Scientist: The target is the ribonuclease P protein component from Rhodocyclales: MSRVHQAEQAAVVSYAYPRTYRLCKTDDYSSVFAFRKAIRGRYFMLHYRPNGGSSARFGAVIAKRLAKRAVQRNLLKRLGRETFRLRRDDLPGCDLILRLNASVKGASKAQLREDIVTLLQRLPR

The starting minibinder is: DREERDLREAKRLARRAKREGDANEFFDWWYDNPGRPFSPRVQRVAIAALIALLFGDDADVEEAFRRA

A model of the two together, with the target as the first chain:
């Protein structure tokens, strides 16, 4: 569940991350992995595949061994989604998978966000 | 045969990932060999295994190899 809001509103949520920007199907994930292109960050790896459209789509994968509690995995997924959403208009038409590739112990939220931002900026144009 | 070696490596890595609950080594193998051409069969099997490791409950890693 989520909520989002603008200025005063408390509304949140699925509208801030519409389905047209989400990787939802297993086959979509397969297609990205089959392309075999990825960018390595400090904490994350960004897998990508050009999708032929004008809009990027995003999904996140967080391995249980690296983040054992579900609440932690959900927070990391939300961080990825929010970082993607805020930069969506500046991204090329690629399907994207953000995958946690290292322990986040000792990492601040700002460090994690910066890693994701840098990865998104390195996407080929 | 290179195809057979690639299939054996994929199987080994996928089994380790299943046992450890973490597919990072499999992903590293898949992405860290950009100069190695994988046959269509190896690609099909490796992708099925990766998906089984990430999303399958018991959509068995072994079943991915048997279908190849």
């Amino acid at each position: 569940m989520s909520r989002v809001h603008q200025a005063e509103q408390a509304a949140v949520v699925s509208y801030a991350y519409p389905r047209t920007y989400r990787l939802c199907k297993t086959d979509d994930y397969s297609s990205v992995f089959a392309f075999r292109k990825a960018i390595r960050g400090r904490y994350f790896m960004l897998h990508y595949r050009p999708n032929g459209g004008s809009s990027a789509r995003f999904g996140a994968v967080i391995a249980k061994r690296l983040a054992k509690r579900a609440v932690q995995r959900n927070l990391l997924k939300r961080l990825g989604r929010e970082t993607f959403r805020l930069r969506r208009d500046d991204l090329p038409g690629c399907d994207l998978i953000l995958r946690l590739n290292a322990s986040v112990k000792g990492a601040s939220k700002a460090q994690l966000r910066e890693d994701i931002v840098t990865l998104l900026q390195r996407l080929p144009r | 045969d290179r195809e057979e070696r690639d299939l054996r490596e994929a199987k080994r890595l996928a089994r380790r990932a299943k046992r450890e609950g973490d597919a990072n080594e499999f992903f590293d193998w898949w992405y860290d060999n950009p100069g190695r051409p994988f046959s269509p069969r190896v690609q099909r099997v490796a992708i099925a295994a990766l998906i089984a490791l990430l999303f399958g409950d018991d959509a068995d890693v072994e079943e991915a190899f048997r279908r190849a």

All structures and binding effects here are predicted, not measured.

True or false: D1S/I47V/I51V changes the binder's predicted binding very little.

Colleague: False; predicted binding improves, and this variant becomes the parent for further replacements. In helix 3, V47 keeps isoleucine's contacts with target S30, F33 and A34, while V51 stays against S30 and F33 but leaves target T26 and Y29. Position 1 has no lasting contact either way. Smaller hydrophobic side chains may fit better here, though no replacement is isolated.

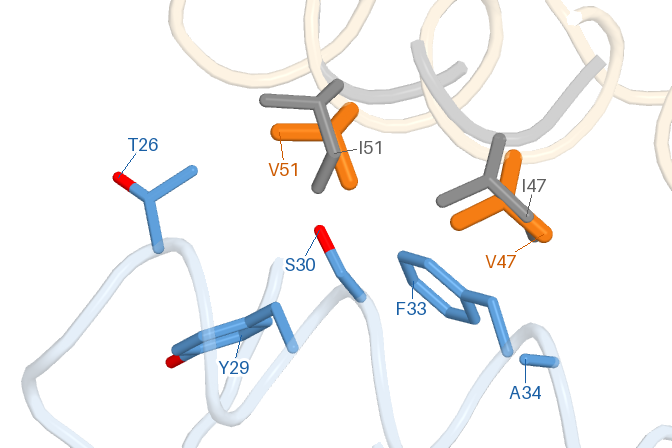
I47V and I51V near target T26, Y29, S30, F33 and A34, with old side chains gray, new ones orange and target residues blue. Throughout, dashed lines are the polar contacts of just the one model drawn; the description keeps to bonds found in a majority of the models.

Scientist: With R36E/V47N/V51T, is binding tightened or loosened?

Colleague: Greatly loosened, by the look of the prediction. The parent's loop residue R36 hydrogen-bonds through its backbone to target R36, and both valines touch target F33. The variant has no reliable pose, but polar side chains plausibly suit that aromatic surface poorly.

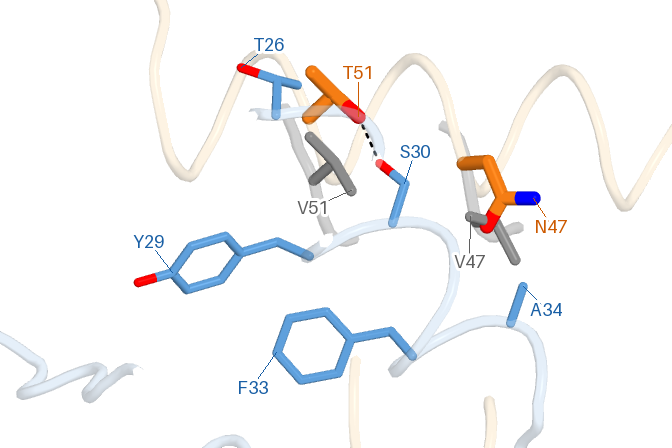
V47N and V51T beside target S30, F33 and A34.

Scientist: Judge the F27Y/V47Q variant: does binding drop?

Colleague: Yes, it is predicted to drop sharply. In helix 2, Y27 retains target F33 and R99 but loses H47. Q47 hydrogen-bonds to target S30 and gives up F33, while binder N24 loses its bonds to target N101. New polar contacts apparently cannot make up for the disturbed fit.

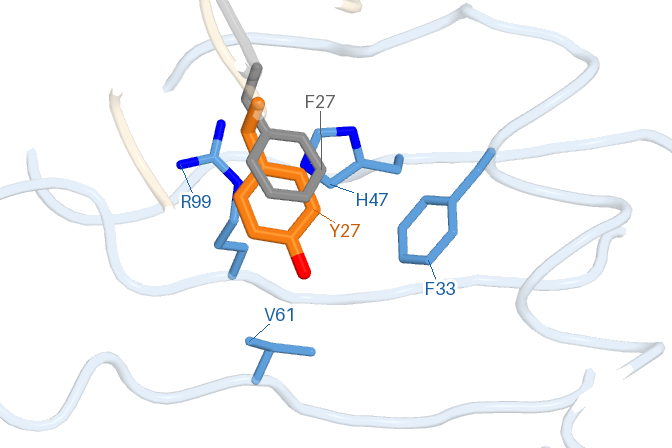
F27Y among target F33, H47, V61 and R99.

Scientist: True or false: L50Y/F55L makes little difference to binding.

Colleague: False; modelled binding deteriorates badly. In helix 3, Y50 reaches target F33 where leucine had no stable contact, but L55 loses phenylalanine's contact with target Y29. Binder V51 and L54 both come off F33, with L54 picking up Y29, so the tyrosine may be displacing useful packing.

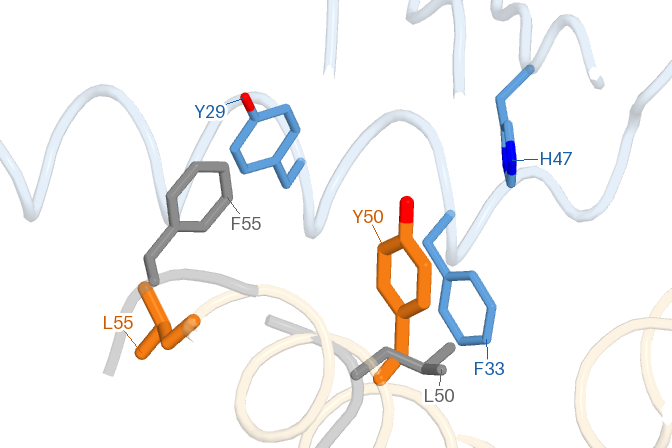
L50Y and F55L with target Y29, F33 and H47.

Scientist: Does F27Y/Y31A/R36Y tighten or loosen binding?

Colleague: It loosens it greatly in the prediction. The parent's Y31, in helix 2, lies against target F33, R36, K37, A38, M45 and H47, and hydrogen-bonds to H47. Alanine only grazes target R36. Binder positions 27 and 36 keep their contacts, making the missing ring the likeliest cause.

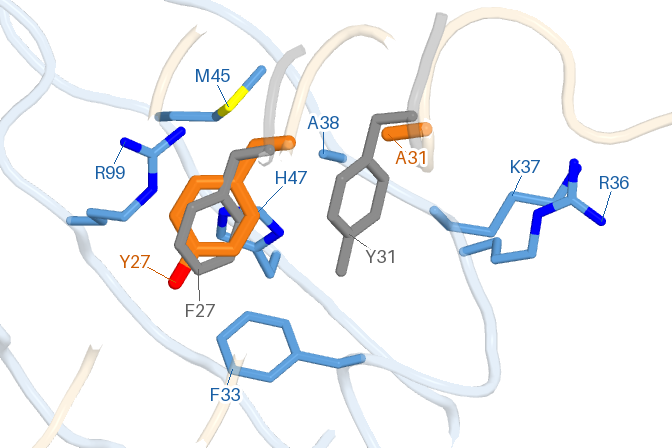
Y31A and F27Y near target F33, R36, K37, A38, H47 and R99.

Scientist: Consider N24D/Q43Y/L50G: does binding drop?

Colleague: Yes, computed binding falls steeply, with no dependable pose. In the parent, N24 in helix 2 hydrogen-bonds to target R99 and N101, Q43 brushes target A34, and L50 has no regular partner. Aspartate lacks asparagine's side-chain donor, and glycine can destabilize helix 3; either could contribute.

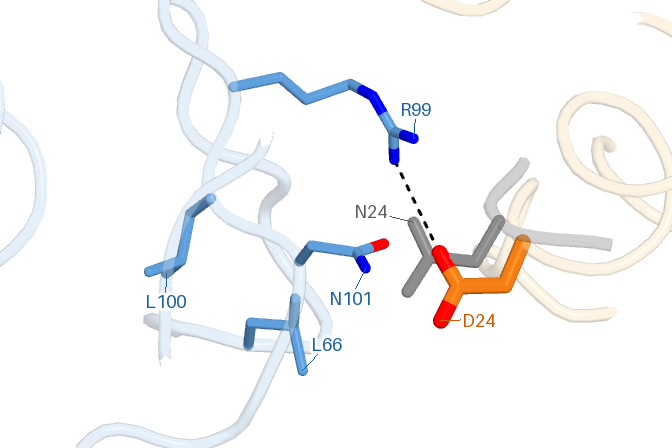
N24D beside target L66, R99, L100 and N101.

Scientist: True or false: D28W/W30Q/V51L leaves binding about where the parent has it.

Colleague: False; binding is expected to deteriorate severely. The replacements remove D28's salt bridge to target R40 and W30's ring against target R36, both from helix 2, and enlarge position 51 beside target S30 and F33. The variant cannot be placed confidently, so the blame stays unresolved.

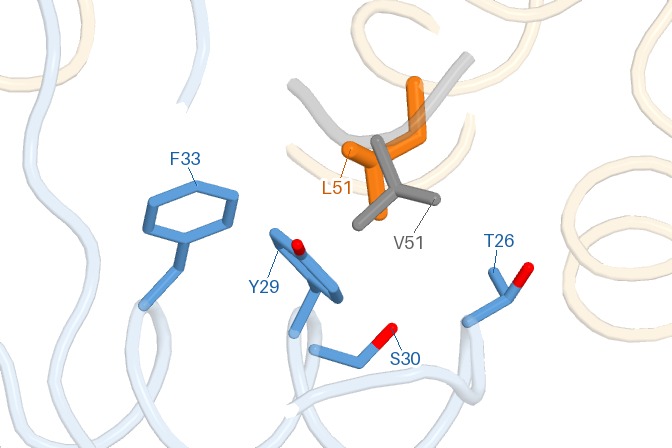
V51L, laid onto the parent's pose, near target T26, Y29, S30 and F33.

Scientist: With K11L/D32A/N33D, is binding tightened or loosened?

Colleague: Tightened, going by the prediction, and this becomes the parent. Position 11 in helix 1 stays off the target, A32 in helix 2 gives up a salt bridge to target R40, and loop residue D33 preserves the backbone bond to target R36. The contacts don't explain the gain, though aspartate might suit the positively charged surroundings.

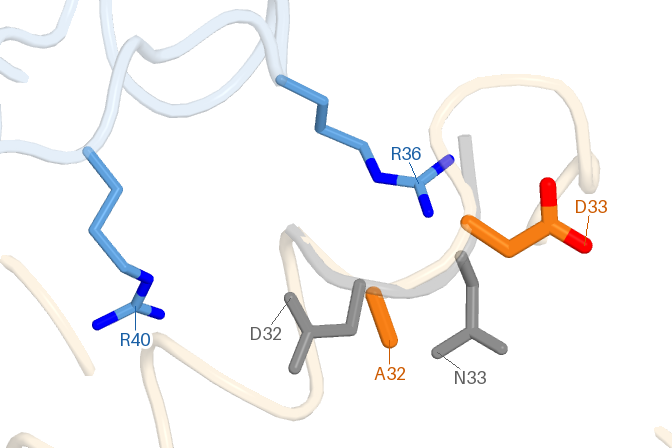
N33D and D32A with target R36 and R40.

Scientist: Judge F27D/W30Y/V51K: does binding fall?

Colleague: Yes, predicted binding falls. D27 forms a salt bridge with target R99 and touches M45, but abandons F33 and H47. Y30 reproduces tryptophan's contacts, and K51 hydrogen-bonds to target S30 while leaving T26. Binder D22 also loses target R65. Charge pairing may be a poor substitute for the ring at 27.

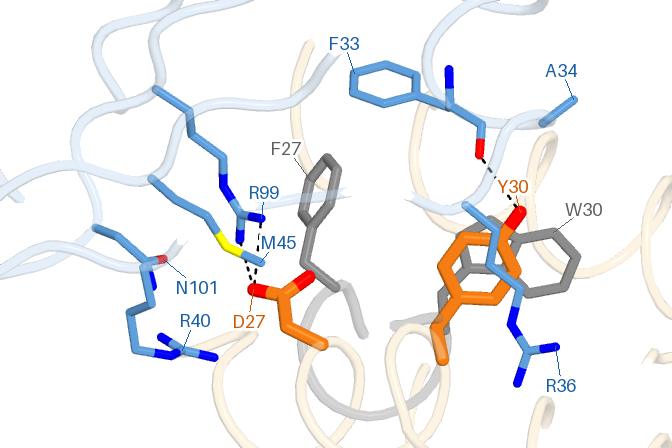
F27D and W30Y near target F33, R36, M45 and R99.

Scientist: True or false: D28T/D33E/V47I hardly changes binding.

Colleague: False; computed binding is far weaker. T28 loses the salt bridge to target R40, E33 keeps the backbone bond to target R36, and I47 adds contact with target F33. With binder D32 already gone, leaving R40 unpaired may be costly, although extra bulk at 47 could matter too.

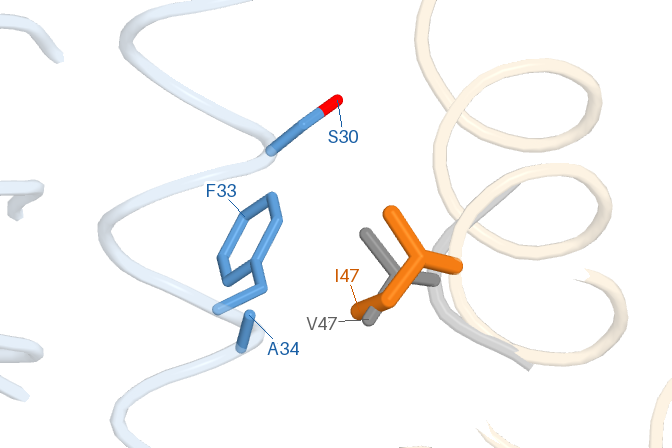
V47I against target S30, F33 and A34.

Scientist: Is binding tighter or looser with N24H/Y31F/R36K?

Colleague: Much looser, as modelled. H24 leaves target R99 and N101 for R65. F31, lacking the hydroxyl, loses the hydrogen bond to target H47, along with contact to K37 and A38. K36 keeps its backbone bond, but binder D28 parts from target R40. The damage seems spread along helix 2.

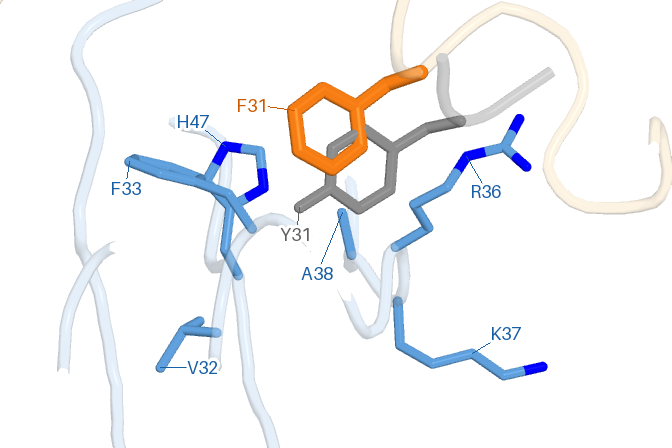
Y31F among target F33, R36, K37, A38 and H47.

Scientist: Take E20R/W30L: does binding drop?

Colleague: Yes, it drops in the prediction. In helix 1, E20 only skims target R65, and arginine there puts like charges close together. L30 keeps its backbone bond to target R36 but loses tryptophan's packing there and its hydrogen bond to the target F33 backbone. Both changes plausibly hurt.

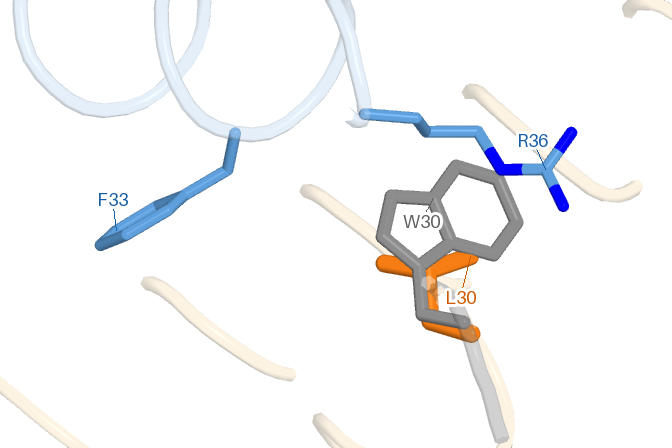
W30L beside target F33 and R36.

Scientist: True or false: F27V/Q43F has little effect on binding.

Colleague: False; predicted binding deteriorates greatly. V27 touches target M45 and R99 but no longer F33 or H47, suggesting valine is too short. In helix 3, F43 rests against target R36, which glutamine only brushed, while binder N24 loses some contact with target N101.

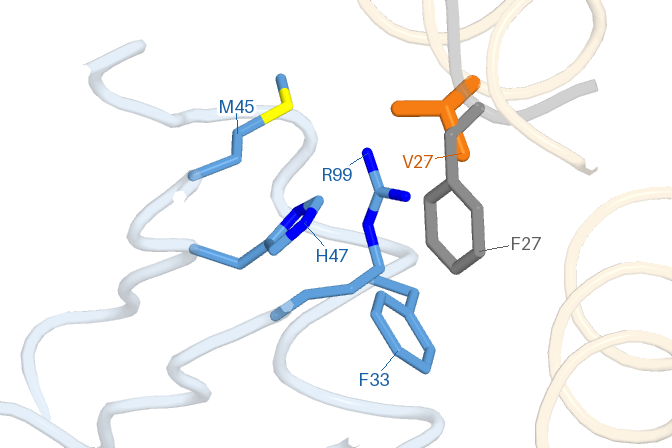
F27V with target F33, M45, H47 and R99.

Scientist: With N24W/F27L/Y31Q, is binding tightened or loosened?

Colleague: Loosened a great deal, the prediction suggests, and no trustworthy pose emerges. The parent uses N24 to bond with target R99 and N101, and the F27 and Y31 rings to contact target H47. Replacing them together probably dismantles much of helix 2's binding face.

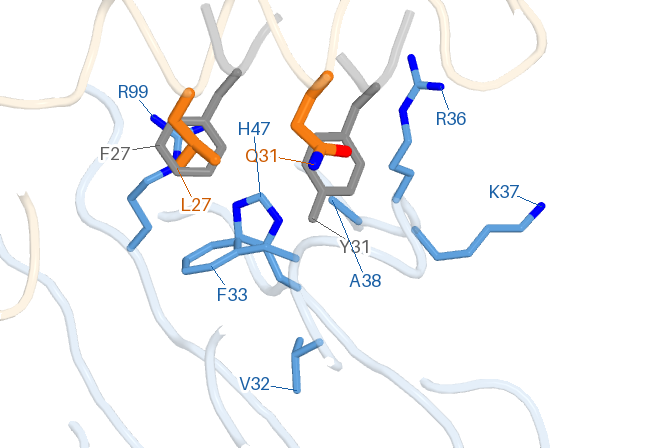
Y31Q and F27L near target F33, R36, H47 and R99.

Scientist: Judge the E20N/Y31F/V47L variant: does binding drop?

Colleague: Yes, modelled binding drops heavily. N20, like glutamate, merely grazes target R65. F31 again loses the hydrogen bond to target H47 and contact with A38, while L47 trades target S30 for F33. The tyrosine hydroxyl looks valuable, but the larger leucine may share responsibility.

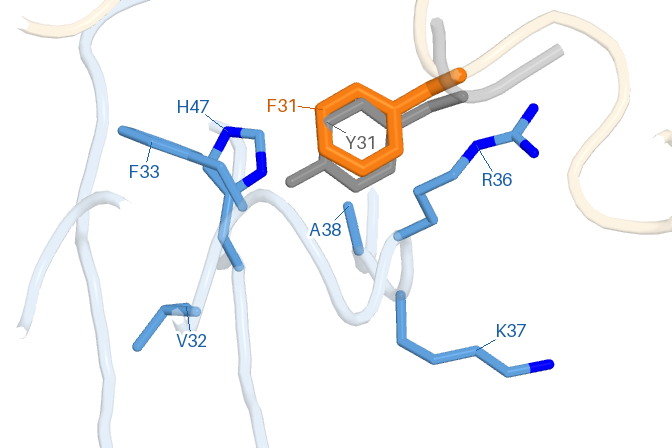
Y31F beside target R36, K37, A38 and H47.

Scientist: True or false: W30Q/R36Q changes binding very little.

Colleague: False; expected binding is far poorer. Q30 keeps its backbone bond to target R36, but loses the ring's packing and the bond to the target F33 backbone. Binder Q36 slips from a backbone bond to a glancing contact with target R36. Both losses may weaken the hold around that arginine.

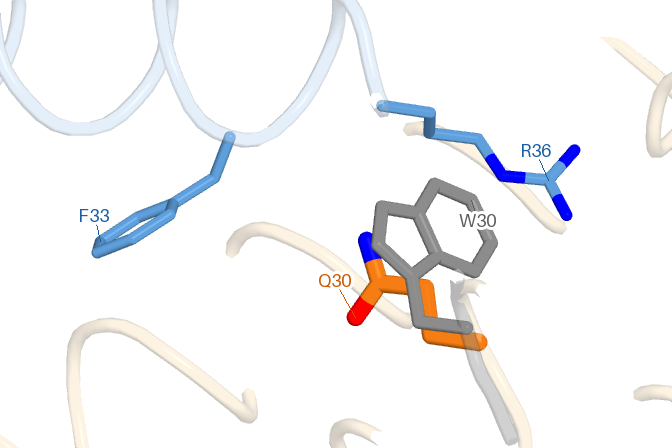
W30Q with target F33 and R36.

Scientist: Does E20Q/F27V/D33W tighten or loosen binding?

Colleague: It is predicted to loosen it greatly. Q20 still only skims target R65, and W33 maintains the backbone bond to target R36. V27 again exchanges target F33 and H47 for M45, which points toward the lost phenylalanine without isolating it.

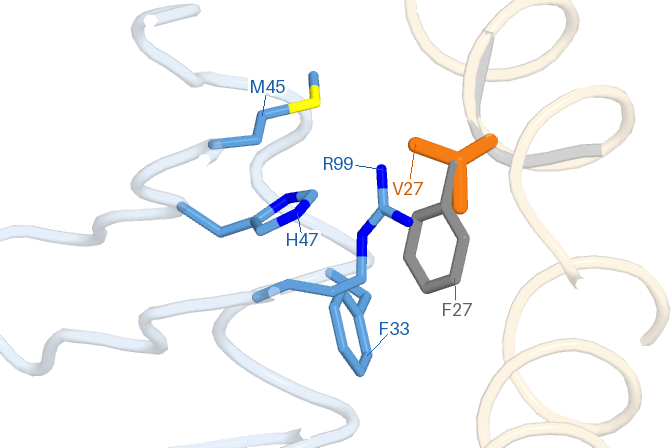
F27V near target F33, M45, H47 and R99.

Scientist: Judge E4R/D22L: does binding drop?

Colleague: No, predicted binding climbs, and both replacements are kept. Position 4 in helix 1 has no lasting contact before or after. Loop residue L22 gives up the salt bridge to target R65 but still lies against it and now reaches target L66. Binder E20 gains a backbone bond to R65. Hydrophobic contact plausibly serves this spot better than the charge pair.

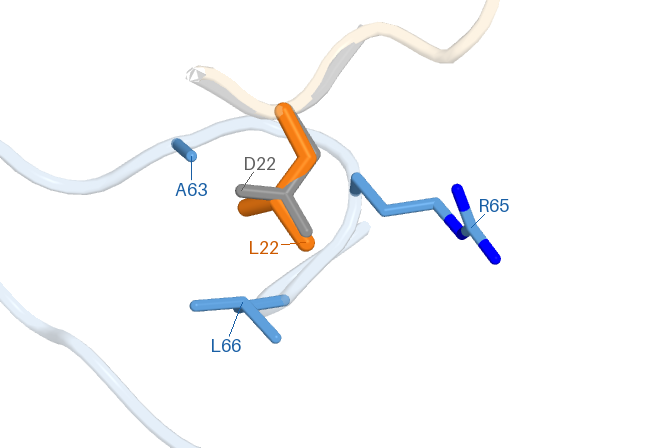
D22L beside target A63, R65 and L66.

Scientist: Which design is best overall?

Colleague: That variant, which carries D1S/E4R/K11L/D22L/D32A/N33D/I47V/I51V and is predicted to bind far better than the start: SRERRDLREALRLARRAKREGLANEFFDWWYADPGRPFSPRVQRVAVAALVALLFGDDADVEEAFRRA

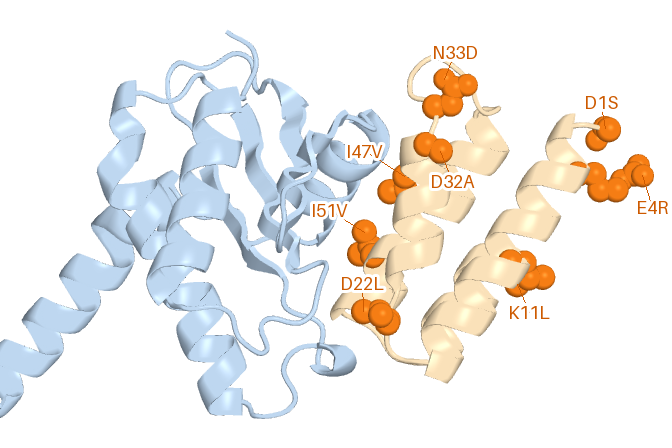
The whole final complex, with the target pale blue, the binder pale orange and side chains that differ from the start as orange spheres.

Scientist: What does this target want from a binder?

Colleague: The predictions favor an aromatic face on helix 2: F27 against target F33, H47 and R99, W30 lying on target R36 and bonding to the F33 backbone, and Y31 bonding to target H47. Beside these, they favor the amide of N24 for target R99 and N101, and the acid of D28 for target R40. An acid at binder position 32 appears dispensable.

In the binder's loops, they favor leucine at 22 for target R65 and L66, and backbone bonds from 33 and 36 to target R36. On helix 3, they favor compact valines at 47 and 51 around target S30 and F33, with L54 against target F33 and V61, and F55 against target T26 and Y29.

They disfavor shrinking the helix 2 aromatics, adding a hydroxyl at 27 or removing it at 31, leaving target R40 unpaired, placing positive charge beside target R65, and putting polar or bulkier side chains at binder positions 47 and 51. Because every variant combines replacements, each preference remains an inference.